# A nanobody against an AraC-type helix-turn-helix domain

A phenylalanine at the end of a target helix marks this binding site. The starting nanobody gathers aromatic rings and a proline around its side chain and makes a hydrogen bond to its backbone. The target is the DNA-binding helix-turn-helix domain of an AraC-type transcriptional regulator from Synechococcaceae.

Target sequence: MQIIVKVREYFGLHFQESIDLSQLPALLGISQDCLDLSFMQARGISLSQALQEFRLNKLFAALTDQPRQGLGHAIEACGLSQTKGVVAQFEHAFGIEMPLFMLTCRRAADDRLFRQDHPNSDALVLPT

Starting nanobody (VHH, 112 residues): EVQLVESGGGLVQAGGSLRLSCVASGITLGNYFMAWYRQPPGNERDWVATIFIGIIRYADSVKGRFTVSRDNAKNTLYLQMNSLEPEDTATYYCWDPERDIWGQGTLVTVSS

Modelled complex:
């Protein structure tokens, strides 16, 4: 449990940069075997997969937070510029097509601005 | 502090139905993105369904049998599971990807 927290903290500080996962045991002060075993038991995925998922979650948050930024800029800012198939991986992880996701985020942002000016308005209803 | 708590799991015979609940605290579920995942015994977590504002999507394996809904007054996300099959046996989780928060899960066991 404590090892998983340290890994998440490390990813949180460094996900935008290149990460050499082979250096992570030394940086955390534990053996490679200890890290691999503890992480696989707790998460059921590799460190590489966990980093990729972490970055995709950051991409999700970036796009919901600033939905009018360019997709390529957001991908680069999340450390994903060297990853092939980022859009396909995102769509698989979140279960929604990227164009629809981006449109939905932009409309939700506009709706939040509208609701701030018009309290008690009906909830936003988007086409399926 | 954001918390997600799943409930409603249990043992059910094939062909049966269950309704799972995910109660959120610390956030309002209104137009917020939520997803259902499941983890079969000894396997990785699989995506089940997504709800984001008015958009709902289902995995092919559950389409037509499962329905996501939410009750904003109760701050609760639901997964209605009908025509359950033994391969639906799994621990079911709700997930808030923006905050990377998972619930603790609720076990569904479907007997043949």
């Amino acid at each position: 449990m404590q090892i998983i927290v340290k890994v998440r903290e490390y990813f949180g500080l460094h996900f935008q940069e290149s990460i050499d996962l082979s250096q992570l045991p030394a940086l955390l002060g534990i053996s490679q075997d200890c890290l691999d075993l503890s992480f696989m038991q707790a998460r059921g995925i590799s460190l590489s997969q966990a980093l990729q998922e972490f970055r995709l979650n950051k991409l999700f948050a970036a796009l919901t937070d600033q939905p009018r930024q360019g997709l390529g800029h957001a991908i680069e800012a999340c450390g994903l510029s060297q990853t092939k198939g980022v859009v396909a991986q995102f769509e698989h992880a979140f279960g929604i097509e990227m164009p629809l996701f981006m449109l939905t985020c932009r409309r939700a942002a506009d709706d939040r601005l509208f609701r701030q000016d018009h309290p008690n308005s009906d909830a936003l209803v988007l086409p399926t | 502090e954001v918390q997600l708590v799943e409930s409603g799991g249990g043992l059910v015979q094939a062909g049966g139905s269950l309704r799972l609940s995910c109660v959120a605290s610390g956030i309002t579920l209104g137009n917020y993105f939520m997803a259902w995942y499941r983890q079969p015994p000894g396997n990785e977590r699989d995506w089940v369904a997504t709800i984001f504002i008015g958009i709902i999507r289902y995995a092919d394996s559950v389409k037509g049998r499962f329905t996501v809904s939410r009750d904003n007054a109760k701050n609760t996300l639901y997964l209605q599971m009908n025509s359950l099959e033994p391969e639906d046996t799994a621990t079911y989780y709700c997930w808030d990807p923006e905050r990377d928060i998972w619930g603790q899960g609720t076990l569904v066991t479907v007997s043949s």

Numbering runs sequentially along each chain, with no antibody scheme, so that phenylalanine is target F94. All structures and outcomes here come from computation, not from experiment. Each candidate is made from the best design so far and compared with it. CDR1, CDR2 and CDR3 are the binder's variable loops, and the framework is the scaffold beneath them.

## The target's phenylalanines

The first candidate, F52L, replaces a CDR2 ring that rests against target F101, T104 and C105. Assessed against the target, it shows a predicted loss in affinity, and the starting design stays. The complex cannot be modelled reliably, so the leucine's contacts are unknown. Leucine is still hydrophobic, which suggests that the ring's size and flat shape matter too.

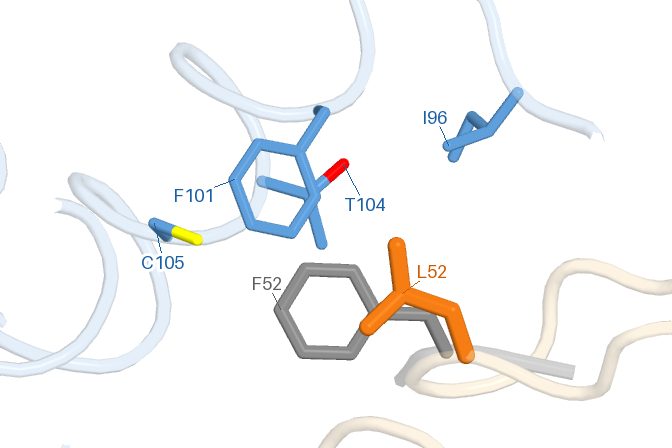
Binder mutation F52L, with the old side chain in gray, the new one in orange, and target I96, F101, T104 and C105 in blue. Each close-up shows one of several predicted models, with close polar atoms joined by dashes; a bond that most other predictions lack is treated as absent in the text.

In CDR1, binder F33 lies against target F60 and F94. With F33R, the binder is predicted to end up binding worse, and the mutation is dropped. No dependable structure emerges, but a flexible, charged side chain is plausibly a poor substitute for a nonpolar ring among other rings.

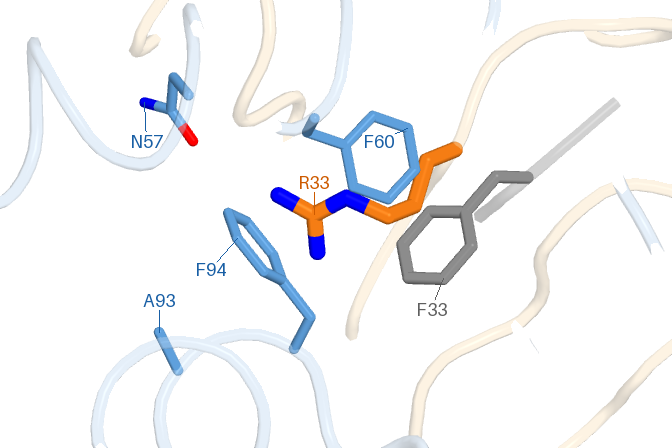
Binder mutation F33R beside target N57, F60, A93 and F94.

F33L replaces the same ring, the neighbour of target F60 and F94, with a branched hydrocarbon. Compared with the best design so far, it produces looser predicted binding, so F33 stays. The leucine's placement is uncertain, though the result hints that hydrophobicity alone is not enough here either.

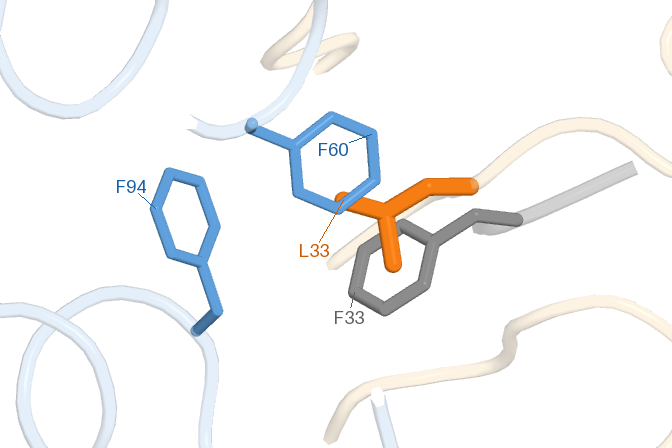
Binder mutation F33L beside target F60 and F94.

## Along the loop after target F94

T50A changes a CDR2 threonine that hydrogen-bonds to the backbone of target F94. Modelling suggests that it hinders recognition of the target, and it is set aside. There is no trustworthy pose to inspect. Alanine lacks both the hydroxyl and the branching methyl of threonine, so either loss could be responsible.

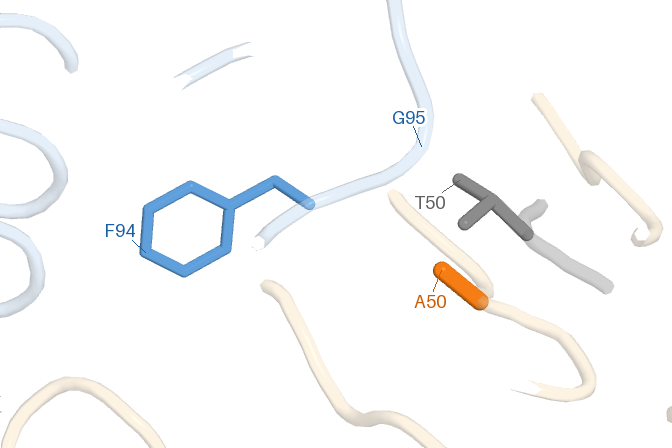
Binder mutation T50A with target F94 and G95.

Further along CDR2, R57F replaces an arginine that forms a salt bridge, a pairing of opposite charges, with target E97. Versus the best design so far, this candidate is expected to be the weaker binder, and R57 is kept. Its contacts are unresolved, but phenylalanine has no charge to offer the glutamate, which is the likely cost.

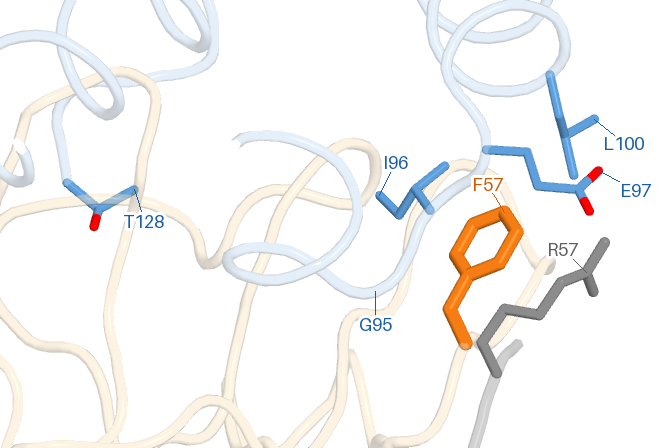
Binder mutation R57F with target G95, I96, E97, L100 and T128.

T50S returns to the threonine bonded to the backbone of target F94. Applied to this design, it yields what is predicted to be a looser binder and is discarded. The geometry is too uncertain to tell whether the bond survives. Since serine retains a hydroxyl, threonine's methyl may contribute something of its own.

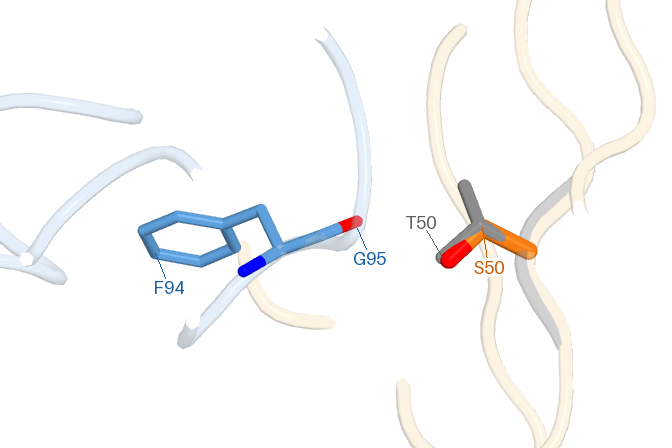
Binder mutation T50S, laid onto the earlier design's pose, with target F94 and G95.

I55V shortens a CDR2 side chain that touches target I96 and L100. This candidate shows a computed gain in affinity and becomes the best design so far. Valine touches the same residues, so the contacts do not explain the gain. Perhaps the smaller branched group fits more comfortably while keeping the patch nonpolar.

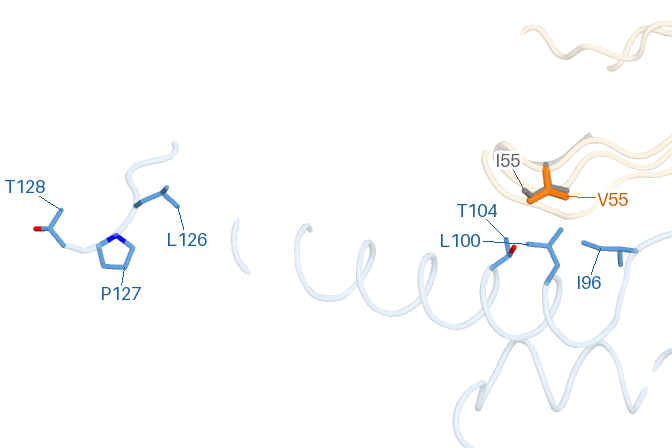
Binder mutation I55V with target I96, L100, T104, L126, P127 and T128.

## Around the ring of target F94

With V55 in place, F33H alters the binder ring that meets target F60 and F94. The binder ends up binding far worse in the prediction, and F33 is retained. No reliable arrangement of the chains is found. Histidine is aromatic but smaller and more polar than phenylalanine, so this patch seems to need more than a flat ring.

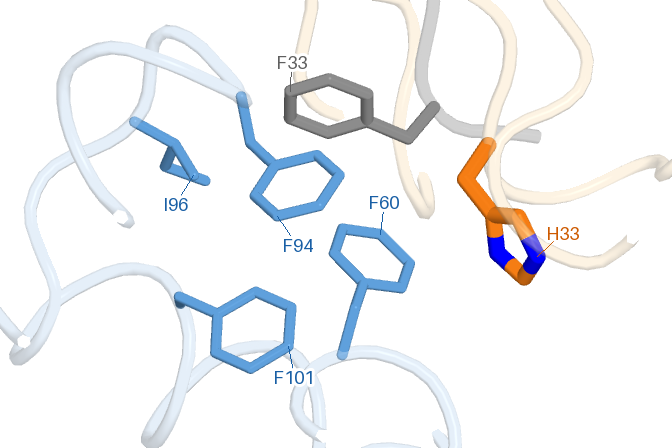
Binder mutation F33H among target F60, F94, I96 and F101.

W95L replaces the CDR3 tryptophan that presses against target F94. Compared with the best design so far, it produces much looser predicted binding and is not kept. The new contacts cannot be read with confidence. Leucine probably cannot cover the target ring as tryptophan's broad indole does.

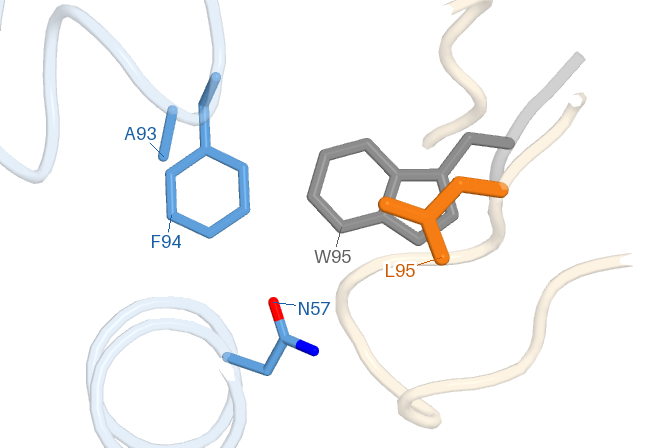
Binder mutation W95L near target N57, A93 and F94.

## The helix carrying target T104 and the adjoining aromatic patch

I53W enlarges a CDR2 residue that, in the current design, contacts target T104. The model suggests that this enhances recognition of the target, and W53 is carried forward alongside V55. The tryptophan keeps the T104 contact and also reaches target A108 and D111. These residues lie on successive turns of one helix face, so the gain plausibly comes from covering more of that face.

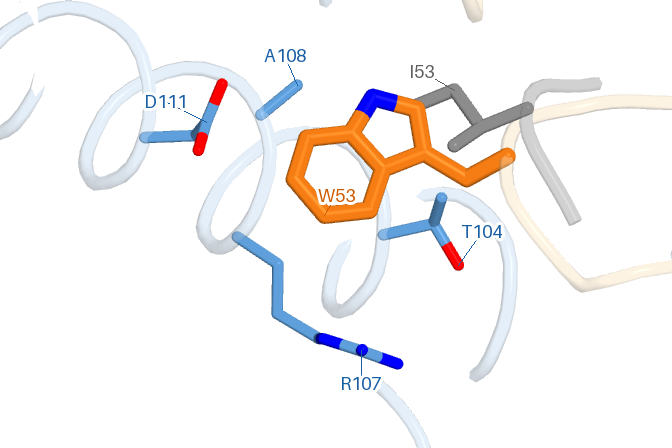
Binder mutation I53W with target T104, R107, A108 and D111.

F33Y adds a hydroxyl to the binder ring beside target F60 and F94. Versus the best design so far, it is predicted to be the weaker binder and is left behind. Tyrosine keeps those contacts and even adds a hydrogen bond to the backbone of target F94, so the contacts alone do not account for the loss. Stripping water from the hydroxyl may cost more than the new bond repays.

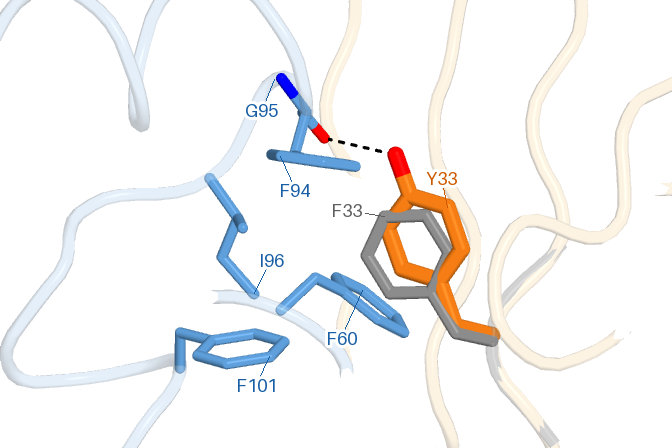
Binder mutation F33Y among target F60, F94, G95, I96 and F101.

F33D puts a short acid in place of that ring against target F60 and F94. It yields a far looser binder in the calculation and is rejected. Although the pose is unsettled, the likely trouble is that aspartate both gives up the ring's surface and brings a charge into nonpolar surroundings.

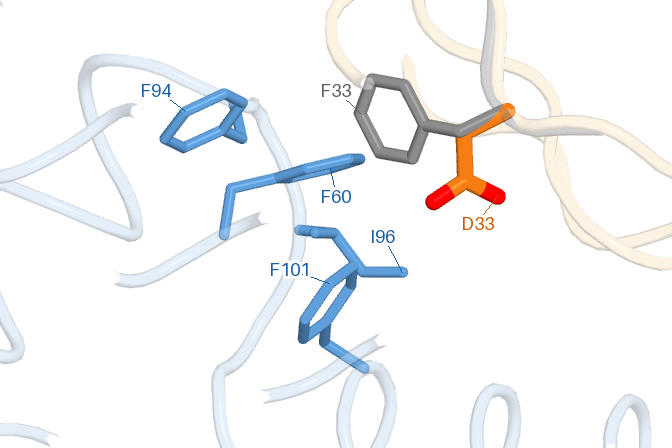
Binder mutation F33D, laid onto the earlier design's pose, with target F60, F94, I96 and F101.

## Across the helix face and the aromatic patch

W53Y+V55N changes the tryptophan lying along target T104, A108 and D111 together with the valine on target I96 and L100. The pair shows a large predicted loss in affinity, and neither mutation is kept. Neither new side chain can be placed securely. A smaller ring may cover less helix, and a polar amide may suit the hydrophobic patch poorly, but their effects cannot be separated.

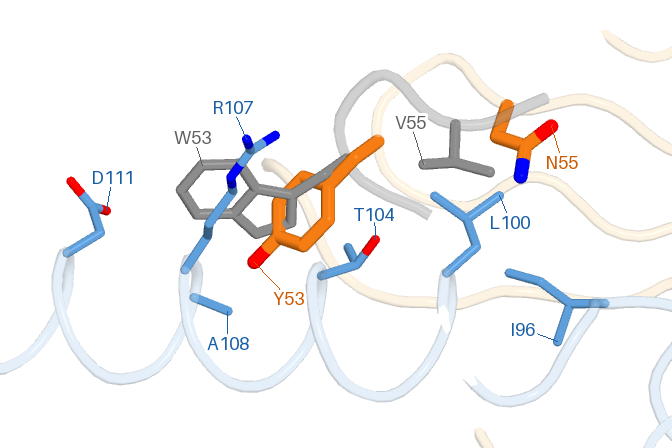
Binder mutations W53Y+V55N with target I96, L100, T104, R107, A108 and D111.

F33Q+E98Q replaces the CDR1 ring on target F60 and F94 and a CDR3 glutamate that only grazes F60. With both changes, the binder is expected to bind far worse, so the design stays as it is. The modelled complex is too doubtful to interpret. Earlier results at binder position 33 make F33Q a reasonable suspect, although E98Q is not tested alone.

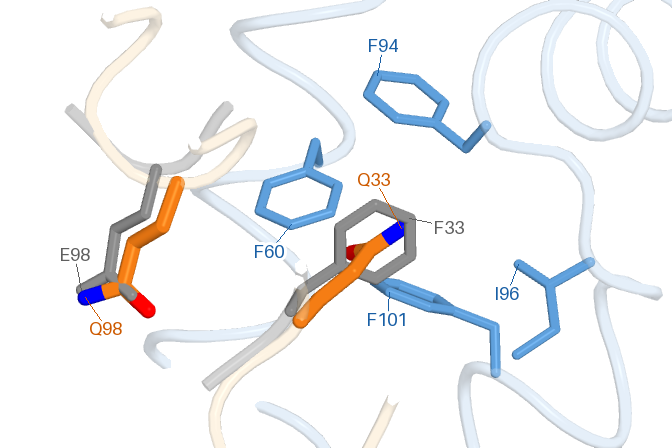
Binder mutations F33Q+E98Q, laid onto the earlier design's pose, with target F60, F94, I96 and F101.

W53V+W95Q exchanges the binder tryptophan on target T104, A108 and D111 and the one on target F94. Compared with the best design so far, it produces much looser computed binding, and both tryptophans stay. Binder V53 touches target T104 and L126, while binder Q95 merely brushes target N57.

The whole nanobody also shifts. Its framework W47 now meets target F94, and its R45 forms a salt bridge with target E53 while approaching the like charge of target R43. These new contacts apparently fail to make up for the lost aromatic surface, though the blame cannot be divided between the mutations.

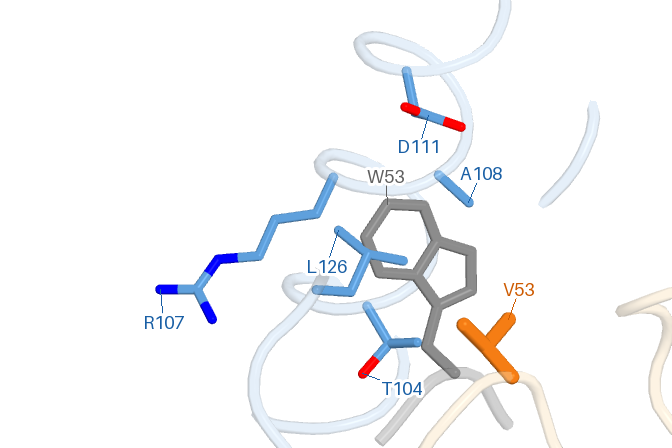
Binder mutation W53V with target T104, R107, A108, D111 and L126.

## CDR2 against target F94 and F101

T50S comes up again, now in the design carrying W53 and V55, where the threonine still bonds to the backbone of target F94. Modelling suggests that it greatly hinders recognition, and T50 remains. This time serine is seen to keep the hydrogen bond, leaving the loss unexplained by contacts. Threonine's methyl, which alanine and serine both lack, may fill space or hold the hydroxyl in position.

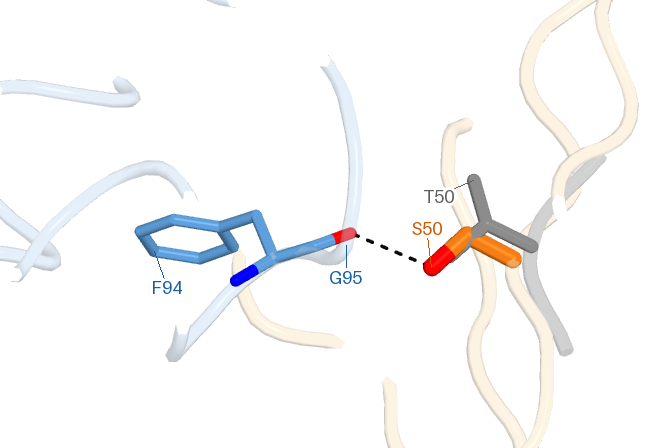
Binder mutation T50S beside target F94 and G95.

F52H swaps the binder ring on target F101, T104 and C105 for an imidazole. Versus the best design so far, this is predicted to be a much weaker binder and is dropped. It gives no clear binding geometry. Taken with F52L, it suggests that this spot prefers a side chain that is both aromatic and nonpolar.

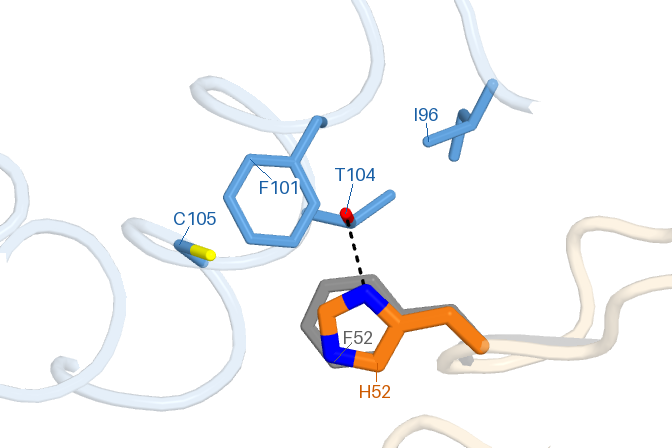
Binder mutation F52H with target I96, F101, T104 and C105.

## Near target F60 and the target's tail

G54Q+E98K changes a CDR2 glycine with no steady target contact and the CDR3 glutamate that skims target F60. Applied together, the mutations yield a binder predicted to be tighter, which becomes the best design so far. Binder K98 lies against target F60 and forms a salt bridge with target D65, while binder Q54 lightly touches target L124.

Elsewhere, binder N31 now rests on target A108 and hydrogen-bonds to its backbone and to target D111, and binder V55 loses contact with target I96. Replacing a negative charge with a positive one near an aspartate is an appealing explanation, but neither mutation is tested alone, and the N31 contacts may also contribute.

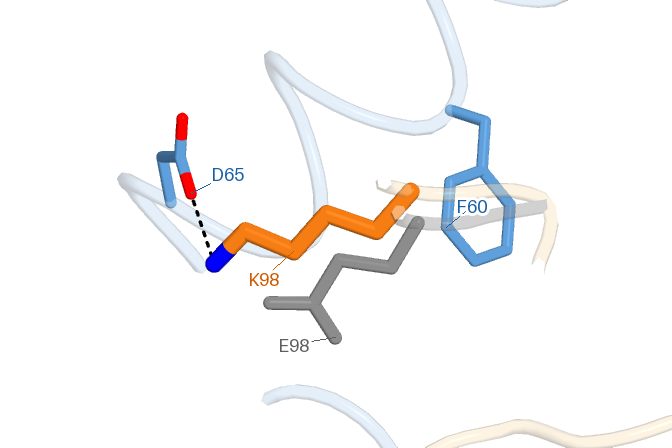
Binder mutation E98K with target F60 and D65.

F33L+Q54M replaces the binder ring on target F60 and F94 and the glutamine at the edge of target L124. The binder ends up with worse predicted binding, and neither change is adopted. Binder L33 touches target F60 and F101 but no longer F94, and binder M54 settles against target V125 and L126. Binder N31 loses its contacts with target A108 and D111. The result agrees with F33L alone, but leaves the effect of Q54M open.

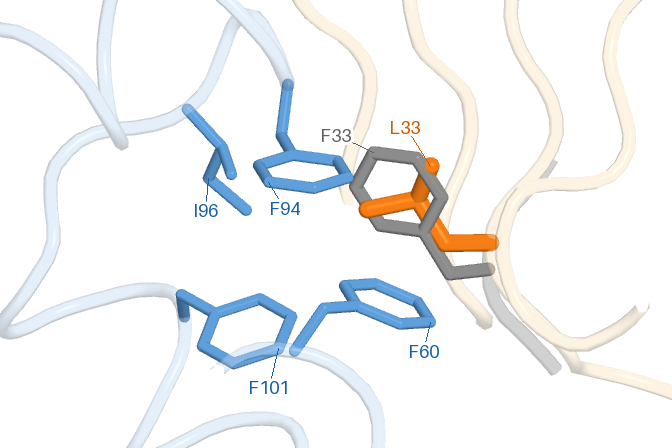
Binder mutation F33L among target F60, F94, I96 and F101.

## The whole interface

The best design overall carries I53W+G54Q+I55V+E98K. It is predicted to bind far better than the starting nanobody, and its interface is modelled with confidence.

Final sequence: EVQLVESGGGLVQAGGSLRLSCVASGITLGNYFMAWYRQPPGNERDWVATIFWQVIRYADSVKGRFTVSRDNAKNTLYLQMNSLEPEDTATYYCWDPKRDIWGQGTLVTVSS

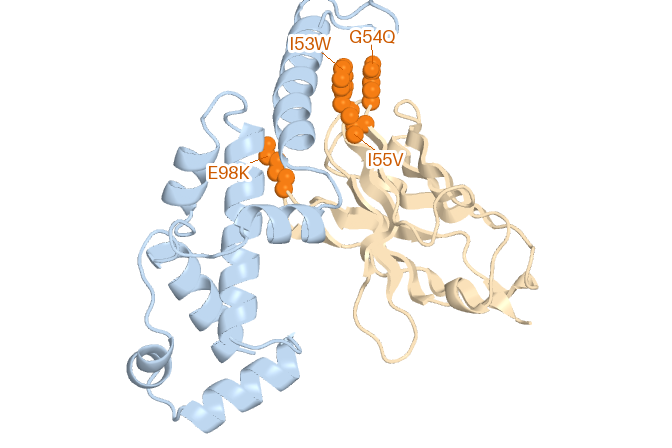
The final complex, with the target in pale blue, the binder in pale orange, and side chains that differ from the start as orange spheres.

The predictions favor a nonpolar, largely aromatic core. Binder F33 and P97 meet target F60 and F94, binder W95 also lies on F94, and binder F52 covers target F101, T104, C105 and A108. Phenylalanine is preferred over every replacement tried at positions 33 and 52, as is tryptophan at 95. Beside this core, binder position 50 does best with threonine, bonded to the backbone of target F94.

Along the neighbouring helix, the predictions favor a broad tryptophan at binder position 53, reaching from target T104 to D111, and a compact valine at 55 against target L100 and T104. They also favor positive charges opposite the target's acids: binder R57 with target E97 and, with evidence only from the pair G54Q+E98K, binder K98 with target D65. Binder N31 and Y32 hydrogen-bond to target R112, and framework Y37 and W47 meet target A93 and G95, but like P97 these binder positions are never varied.

The changes to avoid, as far as the predictions go, are trading the core rings for leucine or for polar or charged side chains, adding a hydroxyl at binder position 33, trimming the threonine at 50, and giving up the arginine at 57. Keeping a contact, or even adding a hydrogen bond, does not ensure better predicted binding on this target, which appears to want the shape and polarity of each side chain matched as well.